User: What surface of the Oryzihumus chemotaxis protein CheW does this nanobody cover?

Target: MNGTRQLSSFTVDDGLFGLDVEHVQEVIRTPRITPVPLAPPAVLGLANLRGQVVTVLDLRTRLGLEPRPGPGAVTVVVRHEGEVVGLVADAPGDVFEVDEDQQDPPPEALTGPPADLISGTCRLPDRLLLVLDVEQAVRVTAPA

Starting binder: EVQLVESGGGLVQAGGSLRLSCVASGIISAYGMMAWYRQPPGNERDWVATIIGGLTWYADSVKGRFTVSRDNAKNTLYLQMNSLEPEDTATYYCWDDERQIWGQGTLVTVSS

Predicted starting complex, target first:
């Protein structure tokens, strides 16, 4: 009976993505980011969040989507097993409560860069939500 | 019940362009996952491009040359192929992930 899951959502382009709410520390307007020379492409740099220095990653780049000028407007602050990382996205979304029968494994034809980052999908009434693998999402090194 | 029919294949010289269409015979999900694959002669079927909603991804071999798009009003998936090379020669297949079905394929032959 209690197979429900709460997902904090956010968008990149027309896509809807989510993480379990327990891993989302906060969603903020993208702060000033200090670039890091020679960092991997997905690393936008460092941000100071109330005295805490946080690595900020560009979710668009992690997903293998086409690059665009400037960082997205929203930063999702993710916490997992002692790591805190910012993921830049375009806009915040709603919190969704989803049941087991709405959840599916990752589509087989989802290959390339997004394949390692997407742990599953959730069917919503008028769209698909792509669930991020939190462990992969906070990883600062580029996937192989 | 629902069928996918690819069209637009043919013979083209290297450097040329083609636009493939994949028309569904029934209603398909506007936000579902669809993809293009290709099977070169004598080889396995390779992934080419994926579209989910408005998000698109491409195989490294076609990035910058191919563009996938969807017209939901026409239940049609497109693959615009530019700067074609002989190694692009293959039968191109459309895939609908929700229904787990393939189209029949359309042959693209790129001559040098």
């Amino acid at each position: 009976m209690n197979g429900t899951r709460q997902l904090s959502s956010f968008t990149v382009d027309d896509g809807l993505f989510g993480l379990d709410v327990e891993h989302v520390q906060e969603v903020i307007r993208t702060p000033r980011i200090t670039p890091v020379p020679l960092a991997p492409p997905a690393v936008l740099g460092l941000a100071n969040l109330r005295g805490q220095v946080v690595t900020v990653l560009d979710l668009r780049t992690r997903l293998g989507l086409e690059p665009r000028p400037g960082p997205g407007a929203v930063t999702v602050v993710v916490r997992h097993e002692g790591e805190v990382v910012g993921l830049v996205a375009d806009a915040p979304g709603d919190v969704f409560e989803v049941d087991e029968d709405q959840q599916d494994p990752p589509p087989e034809a989802l290959t390339g860069p997004p394949a390692d980052l997407i742990s599953g999908t959730c069917r919503l009434p008028d769209r698909l939500l792509l669930v991020l693998d939190v462990e992969q999402a906070v990883r600062v090194t580029a996937p192989a | 019940e629902v069928q996918l029919v690819e069209s637009g294949g043919g013979l083209v010289q290297a450097g040329g362009s083609l636009r493939l269409s994949c028309v569904a015979s029934g209603i398909i999900s506007a936000y579902g996952m669809m993809a293009w694959y290709r099977q070169p002669p004598g080889n396995e079927r390779d992934w080419v491009a994926t579209i989910i909603g408005g998000l698109t991804w491409y195989a490294d071999s076609v990035k910058g040359r191919f563009t996938v798009s969807r017209d939901n009003a026409k239940n049609t998936l497109y693959l615009q192929m530019n700067s074609l090379e002989p190694e692009d020669t293959a039968t191109y297949y459309c895939w609908d992930d929700e229904r787990q079905i393939w189209g029949q394929g359309t042959l693209v032959t790129v001559s040098s």

Advisor: It covers a largely nonpolar patch, including the target's strand residue F17, loop residues L65, P107, A109 and L110, and helix residue P114, with charged D14, D126 and R127 nearby. Numbering is sequential along each chain, without an antibody scheme. All structures and binding outcomes here are computed, not measured.

User: Should A35H with D97I be considered a gain-of-binding variant?

Advisor: No, it is predicted to lose binding. Binder A35 in CDR1 grazes target A109, and D97 in CDR3 grazes target P107 and E108. The variant cannot be placed reliably, so crowding by histidine and loss of charge are only possible causes. The starting design remains the incumbent, the best so far.

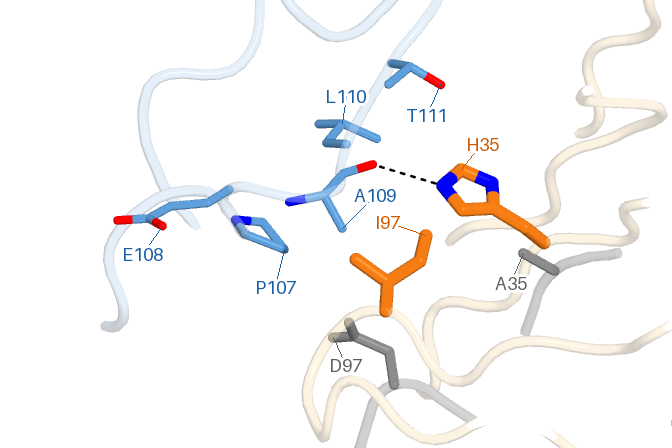
A35H and D97I near target P107, E108 and A109, with old side chains gray, new ones orange and target residues blue. Here and below, any dashes link polar atoms that lie close in one sampled model; a bond that most other predictions lack is treated as absent in the text.

User: Is the G54Y and W57L variant a tighter or a looser binder?

Advisor: Far looser, by prediction, with no dependable pose. In CDR2, G54 only brushes target D14, but W57 hydrogen-bonds to the target's L63 backbone and rests against its G64, L65, L110 and P114. Leucine lacks tryptophan's broad ring and side-chain donor, a plausible cost, though G54Y may contribute.

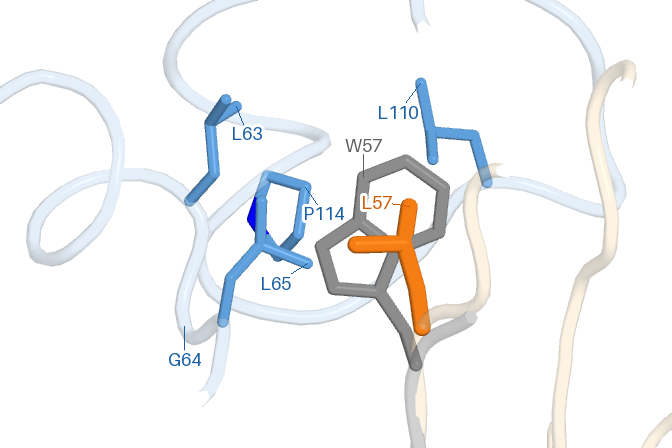
W57L beside target L63, L65, L110 and P114.

User: Does T56S with D97S bind less or more avidly than the incumbent?

Advisor: Less avidly, in the model. CDR2's T56 lightly touches target L65, and binder D97 is just within reach of target P107 and E108. The variant's placement is uncertain, and such faint starting contacts do not explain the loss.

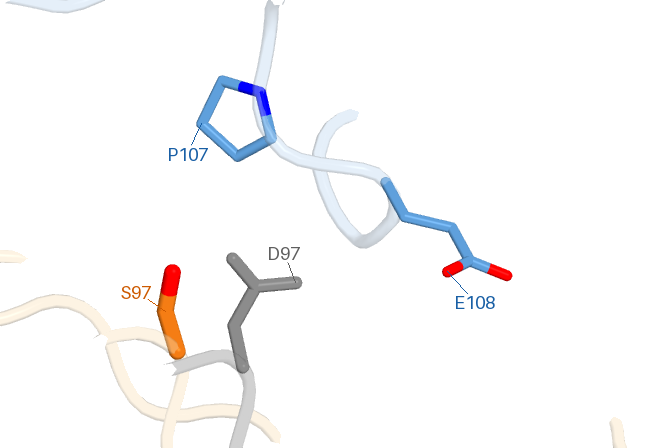
D97S near target P107 and E108.

User: Is Y31F with A35T harmful or helpful?

Advisor: Harmful, the prediction suggests. CDR1's Y31 lies against target D126 and R127, whereas phenylalanine, lacking the hydroxyl, finds no lasting contact. Binder T35 grazes target A109 as alanine does, but binder Y37 and T50 lose their hold on that residue. Either mutation could be responsible.

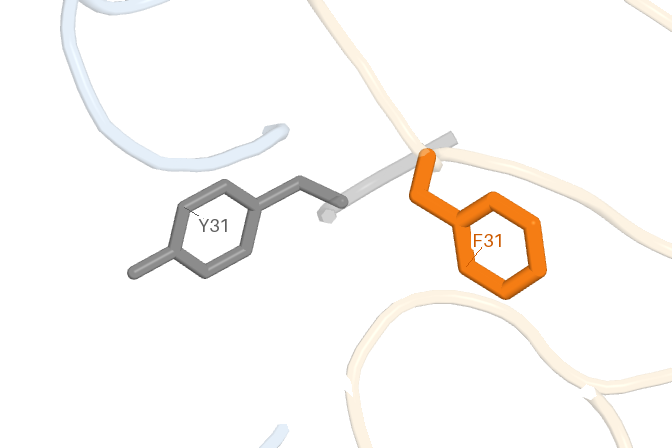
Y31F, with the old binder laid onto the new pose and no target residue close enough to draw.

User: Is A30S with L55V worse at binding than the incumbent?

Advisor: No, it is predicted to be better, and it becomes the incumbent. CDR1 position 30 makes no stable contact either way. In CDR2, the smaller valine meets target G15, F17 and L65 just as leucine does, while binder T50 loses its hydrogen bond to the target's A109 backbone. These contacts leave the gain unexplained.

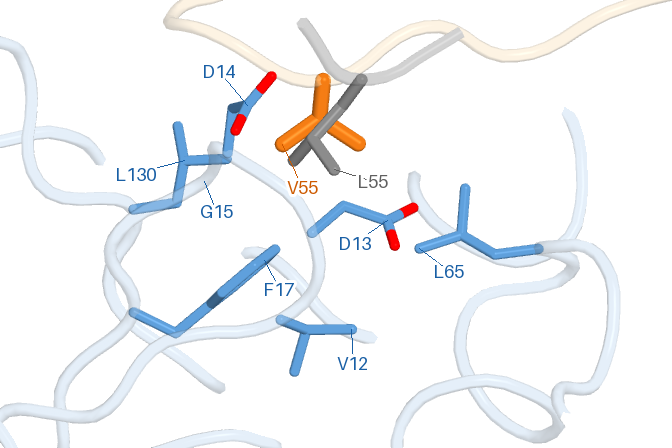
L55V among target G15, F17, L65 and L130.

User: Does Y31K with T50S count as a gain-of-binding variant?

Advisor: No, predicted binding is about neutral, so the incumbent stays. Its Y31 contacts target D126 and R127, hydrogen-bonding to the D126 backbone. Lysine instead bonds to the target's L124 backbone and leans on its L128. CDR2 position 50 goes from brushing target L110 to a hydrogen bond with the target's A109 backbone. The exchanges may cancel out.

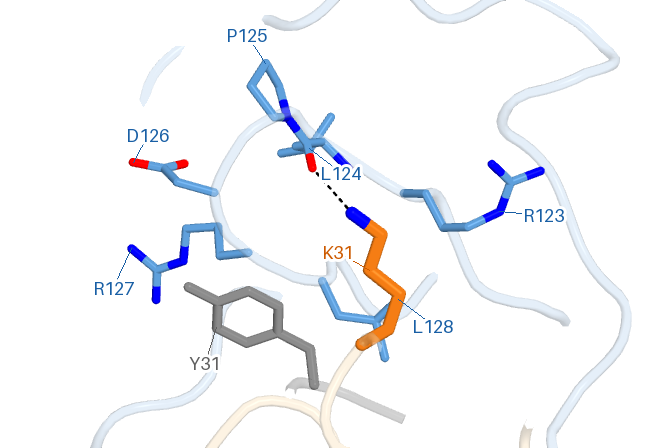
Y31K beside target L124, D126, R127 and L128.

User: Relative to the incumbent, is Y31H with G53M tighter or looser?

Advisor: Looser, as modelled. Binder H31 keeps target R127 but loses the bond to D126. CDR2 position 53, previously without a steady partner, also reaches R127, while binder V55 parts from target F17. Contact with a flexible arginine may be poor compensation for that nonpolar packing, even with new hydrogen bonds to target A109.

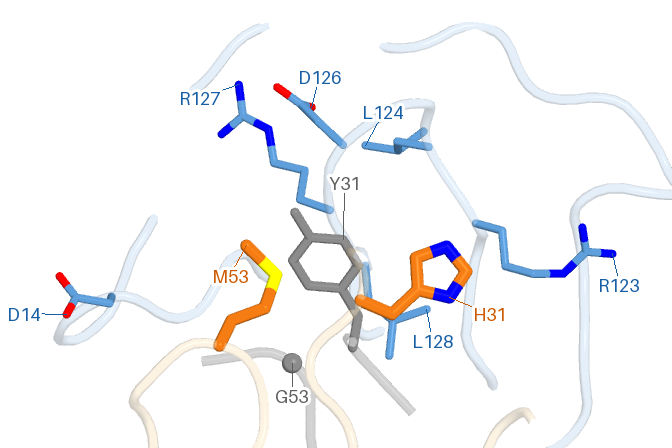
Y31H and G53M near target D14, D126 and R127.

User: Does the Y31V and D97G variant bind less or more avidly?

Advisor: Less avidly, by prediction. The short V31 merely skims target D126, R127 and L128, without tyrosine's hydrogen bond, and binder G97 retains only a faint touch on target P107. Framework residues Y37 and W47 gain contacts, but binder M33 loses target A109 and V55 loses target F17, suggesting a shift to a poorer fit.

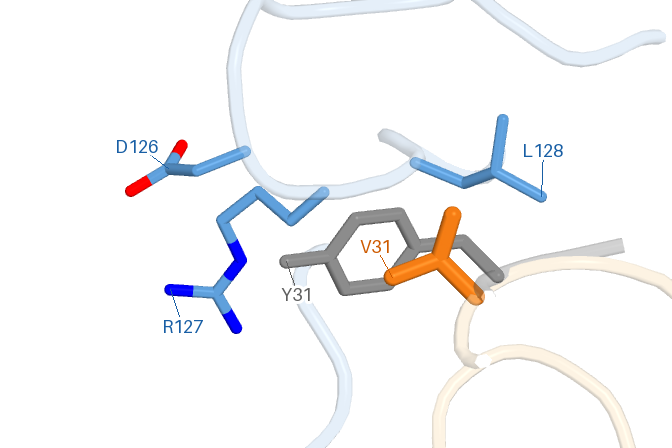
Y31V beside target D126, R127 and L128.

User: Is I52L with G54Y harmful or helpful?

Advisor: Harmful, according to the model. CDR2's I52 sits against target P107, L128 and L130, while leucine here keeps only L130. Binder Y54 presses on target D14, which glycine just brushes, and bonds to it through its own backbone. Binder V55 again loses target F17, so the bulky ring may be displacing its neighbours.

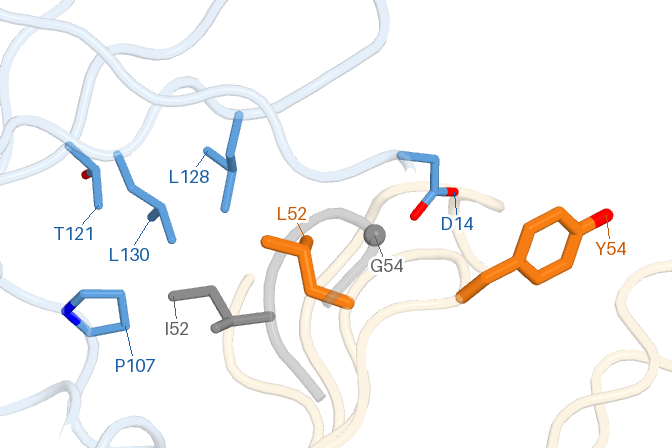
I52L and G54Y near target D14, P107, L128 and L130.

User: Is Y31L with T50F worse at binding than the incumbent?

Advisor: No, its computed binding is better, and both mutations carry forward. Binder T50 hardly reaches target L110, whereas phenylalanine covers target L110, T111 and P114. Binder L31 stays against target R127 but gives up the D126 hydrogen bond, and framework K63 gains target E66. An aromatic ring filling nonpolar space is a likely reason, although neither mutation is tested alone.

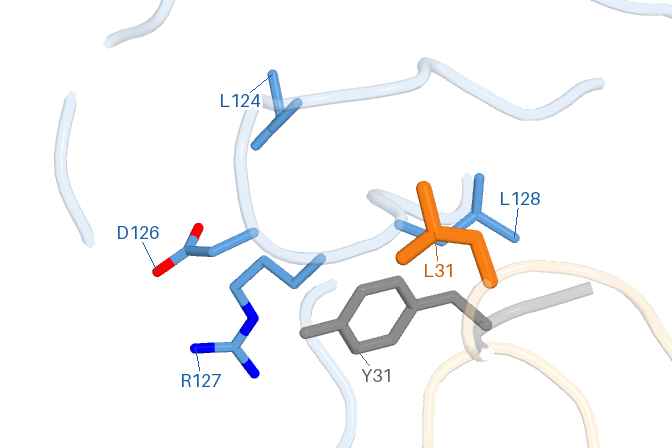
Y31L beside target D126, R127 and L128.

User: Should I52R with G54N be considered a gain-of-binding variant?

Advisor: No, it shows a large predicted loss and no credible pose. Binder I52 nestles among target P107, L128 and L130, where arginine's charge would probably be costly to bury. The effect of asparagine at 54, where glycine skims target D14, cannot be separated out.

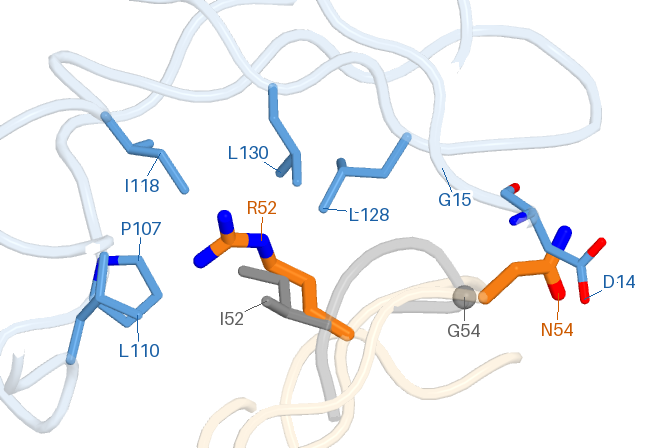
I52R and G54N laid onto the earlier design's pose, near target D14, P107, L128 and L130.

User: Is the M33D and F50H variant tighter or looser?

Advisor: Much looser, by prediction. CDR1's M33 lies on target P107, A109 and L110, and binder F50 on target L110, T111 and P114. The variant has no trustworthy placement. Both replacements are more polar, and this mostly oily stretch probably offers little in return for the water they must shed.

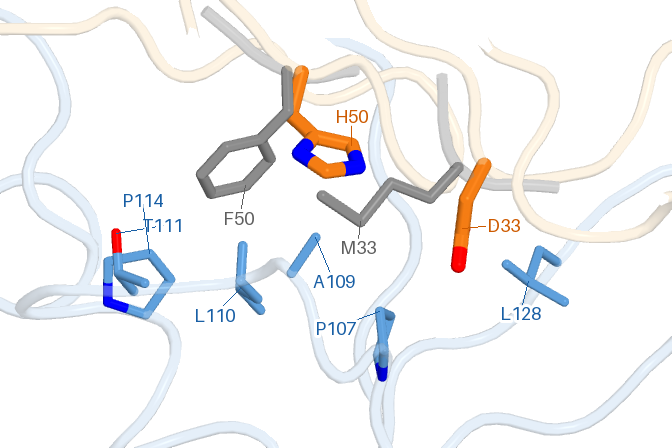
M33D and F50H near target P107, A109, L110 and P114.

User: Does I52L with G54D bind less or more avidly than the incumbent?

Advisor: More avidly, as modelled, making it the new incumbent. Binder L52 keeps isoleucine's contacts with target P107, L128 and L130. Binder D54 rests against target D14 and forms a salt bridge with target R127. Binder W57 gains target I118, though some packing elsewhere lapses. Since I52L fares worse alongside G54Y on an earlier incumbent, the charge pairing is the likelier source of the gain.

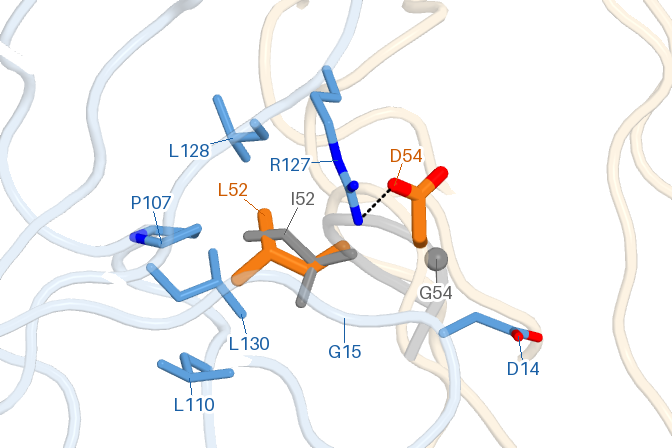
I52L and G54D among target D14, P107, R127, L128 and L130.

User: Is S29D with M33F harmful or helpful?

Advisor: Neither, apparently: predicted binding is similar, and the incumbent stays. CDR1 position 29 goes from no stable contact to a salt bridge with target R123, perhaps too exposed to add much. Binder F33 covers target P107, A109 and L110 as methionine does, suggesting that another large nonpolar side chain can fit.

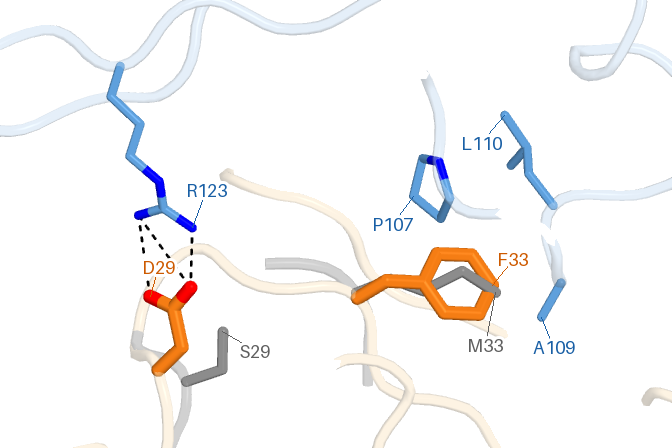
S29D and M33F near target R123, P107, A109 and L110.

User: Is V55M with W57I worse at binding than the incumbent?

Advisor: Yes, far worse in the prediction. Binder M55 keeps target F17 and L130 but trades G15 and L65 for P114 and I118. Binder I57 keeps target L65 and P114 but loses I118 and the bond to the L63 backbone. Both variants lacking W57 fall sharply, which points to the tryptophan, though each carries a second mutation.

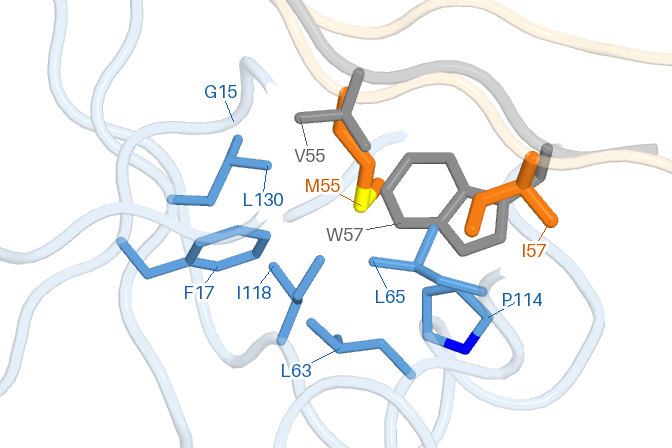
V55M and W57I among target F17, L63, L65, P114 and I118.

User: Is S29D with Q100K a gain-of-binding variant?

Advisor: No, computed binding is roughly unchanged, and neither mutation is kept. Binder S29 and CDR3's Q100 have no steady partners, and their replacements only graze target R123 and E108, respectively. The charges are complementary, but probably too loosely paired to matter.

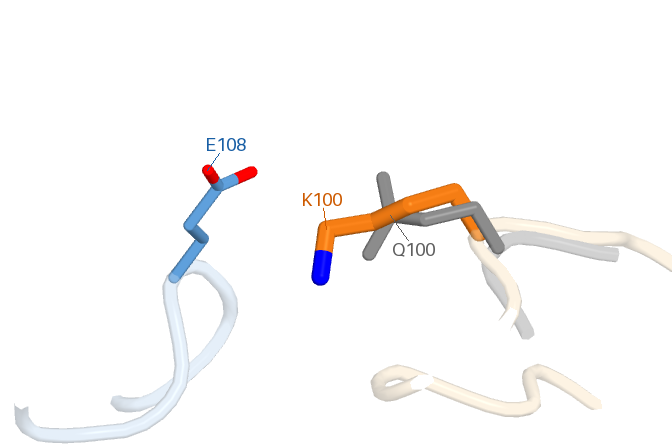
Q100K near target E108.

User: Is L31P with D97E tighter or looser than the incumbent?

Advisor: Far looser, the model predicts. Binder L31 rests on target R127 and L128, whereas proline only brushes L128. Binder E97 keeps aspartate's contact with target P107. In the binder's framework, W95 gains target A109 while W47 loses target T111. Proline may distort CDR1, though the longer acid could share the blame.

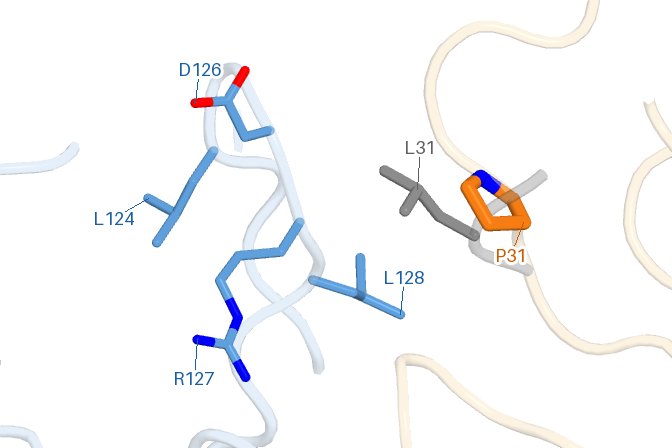
L31P beside target D126, R127 and L128.

User: Which design is best overall?

Advisor: The incumbent carrying A30S, Y31L, T50F, I52L, G54D and L55V. It is predicted to bind far better than the start, with a confidently modelled interface.

Final binder: EVQLVESGGGLVQAGGSLRLSCVASGIISSLGMMAWYRQPPGNERDWVAFILGDVTWYADSVKGRFTVSRDNAKNTLYLQMNSLEPEDTATYYCWDDERQIWGQGTLVTVSS

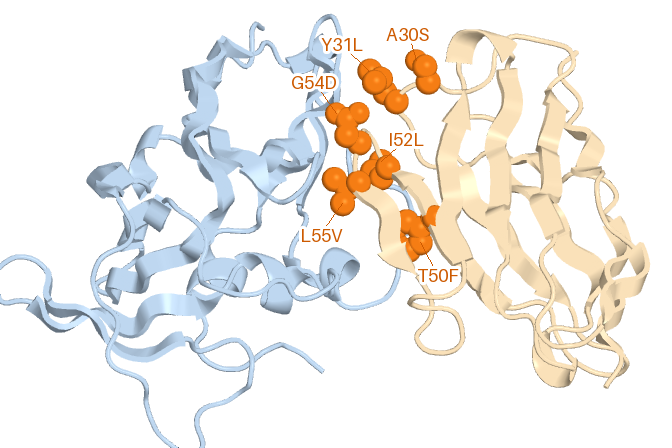
The whole final complex, with the target pale blue, the binder pale orange and side chains that differ from the start as orange spheres.

User: What does this target want from a binder?

Advisor: The predictions favor a nonpolar face built mainly from CDR2. That means an aromatic ring at binder position 50 over target L110, leucine or isoleucine at 52 against target P107, L128 and L130, and a compact aliphatic residue at 55 on target F17 and L65. They also favor tryptophan at 57, which combines broad packing with a bond to the target's L63 backbone, and aspartate at 54, paired with target R127.

Support comes from binder L31 on target R127 and L128, methionine or phenylalanine at 33 on the target's P107 loop, and framework W47 on target T111. Binder D97 seems worth keeping, since every variant replacing it does worse.

Because the mutations come in pairs, individual roles remain inferences. With that limit, the predictions argue against charge at binder positions 33 and 52, proline at 31, larger residues at 35, tyrosine at 54 and aliphatic replacements for W57, and they show no clear reward for extra charges at the rim.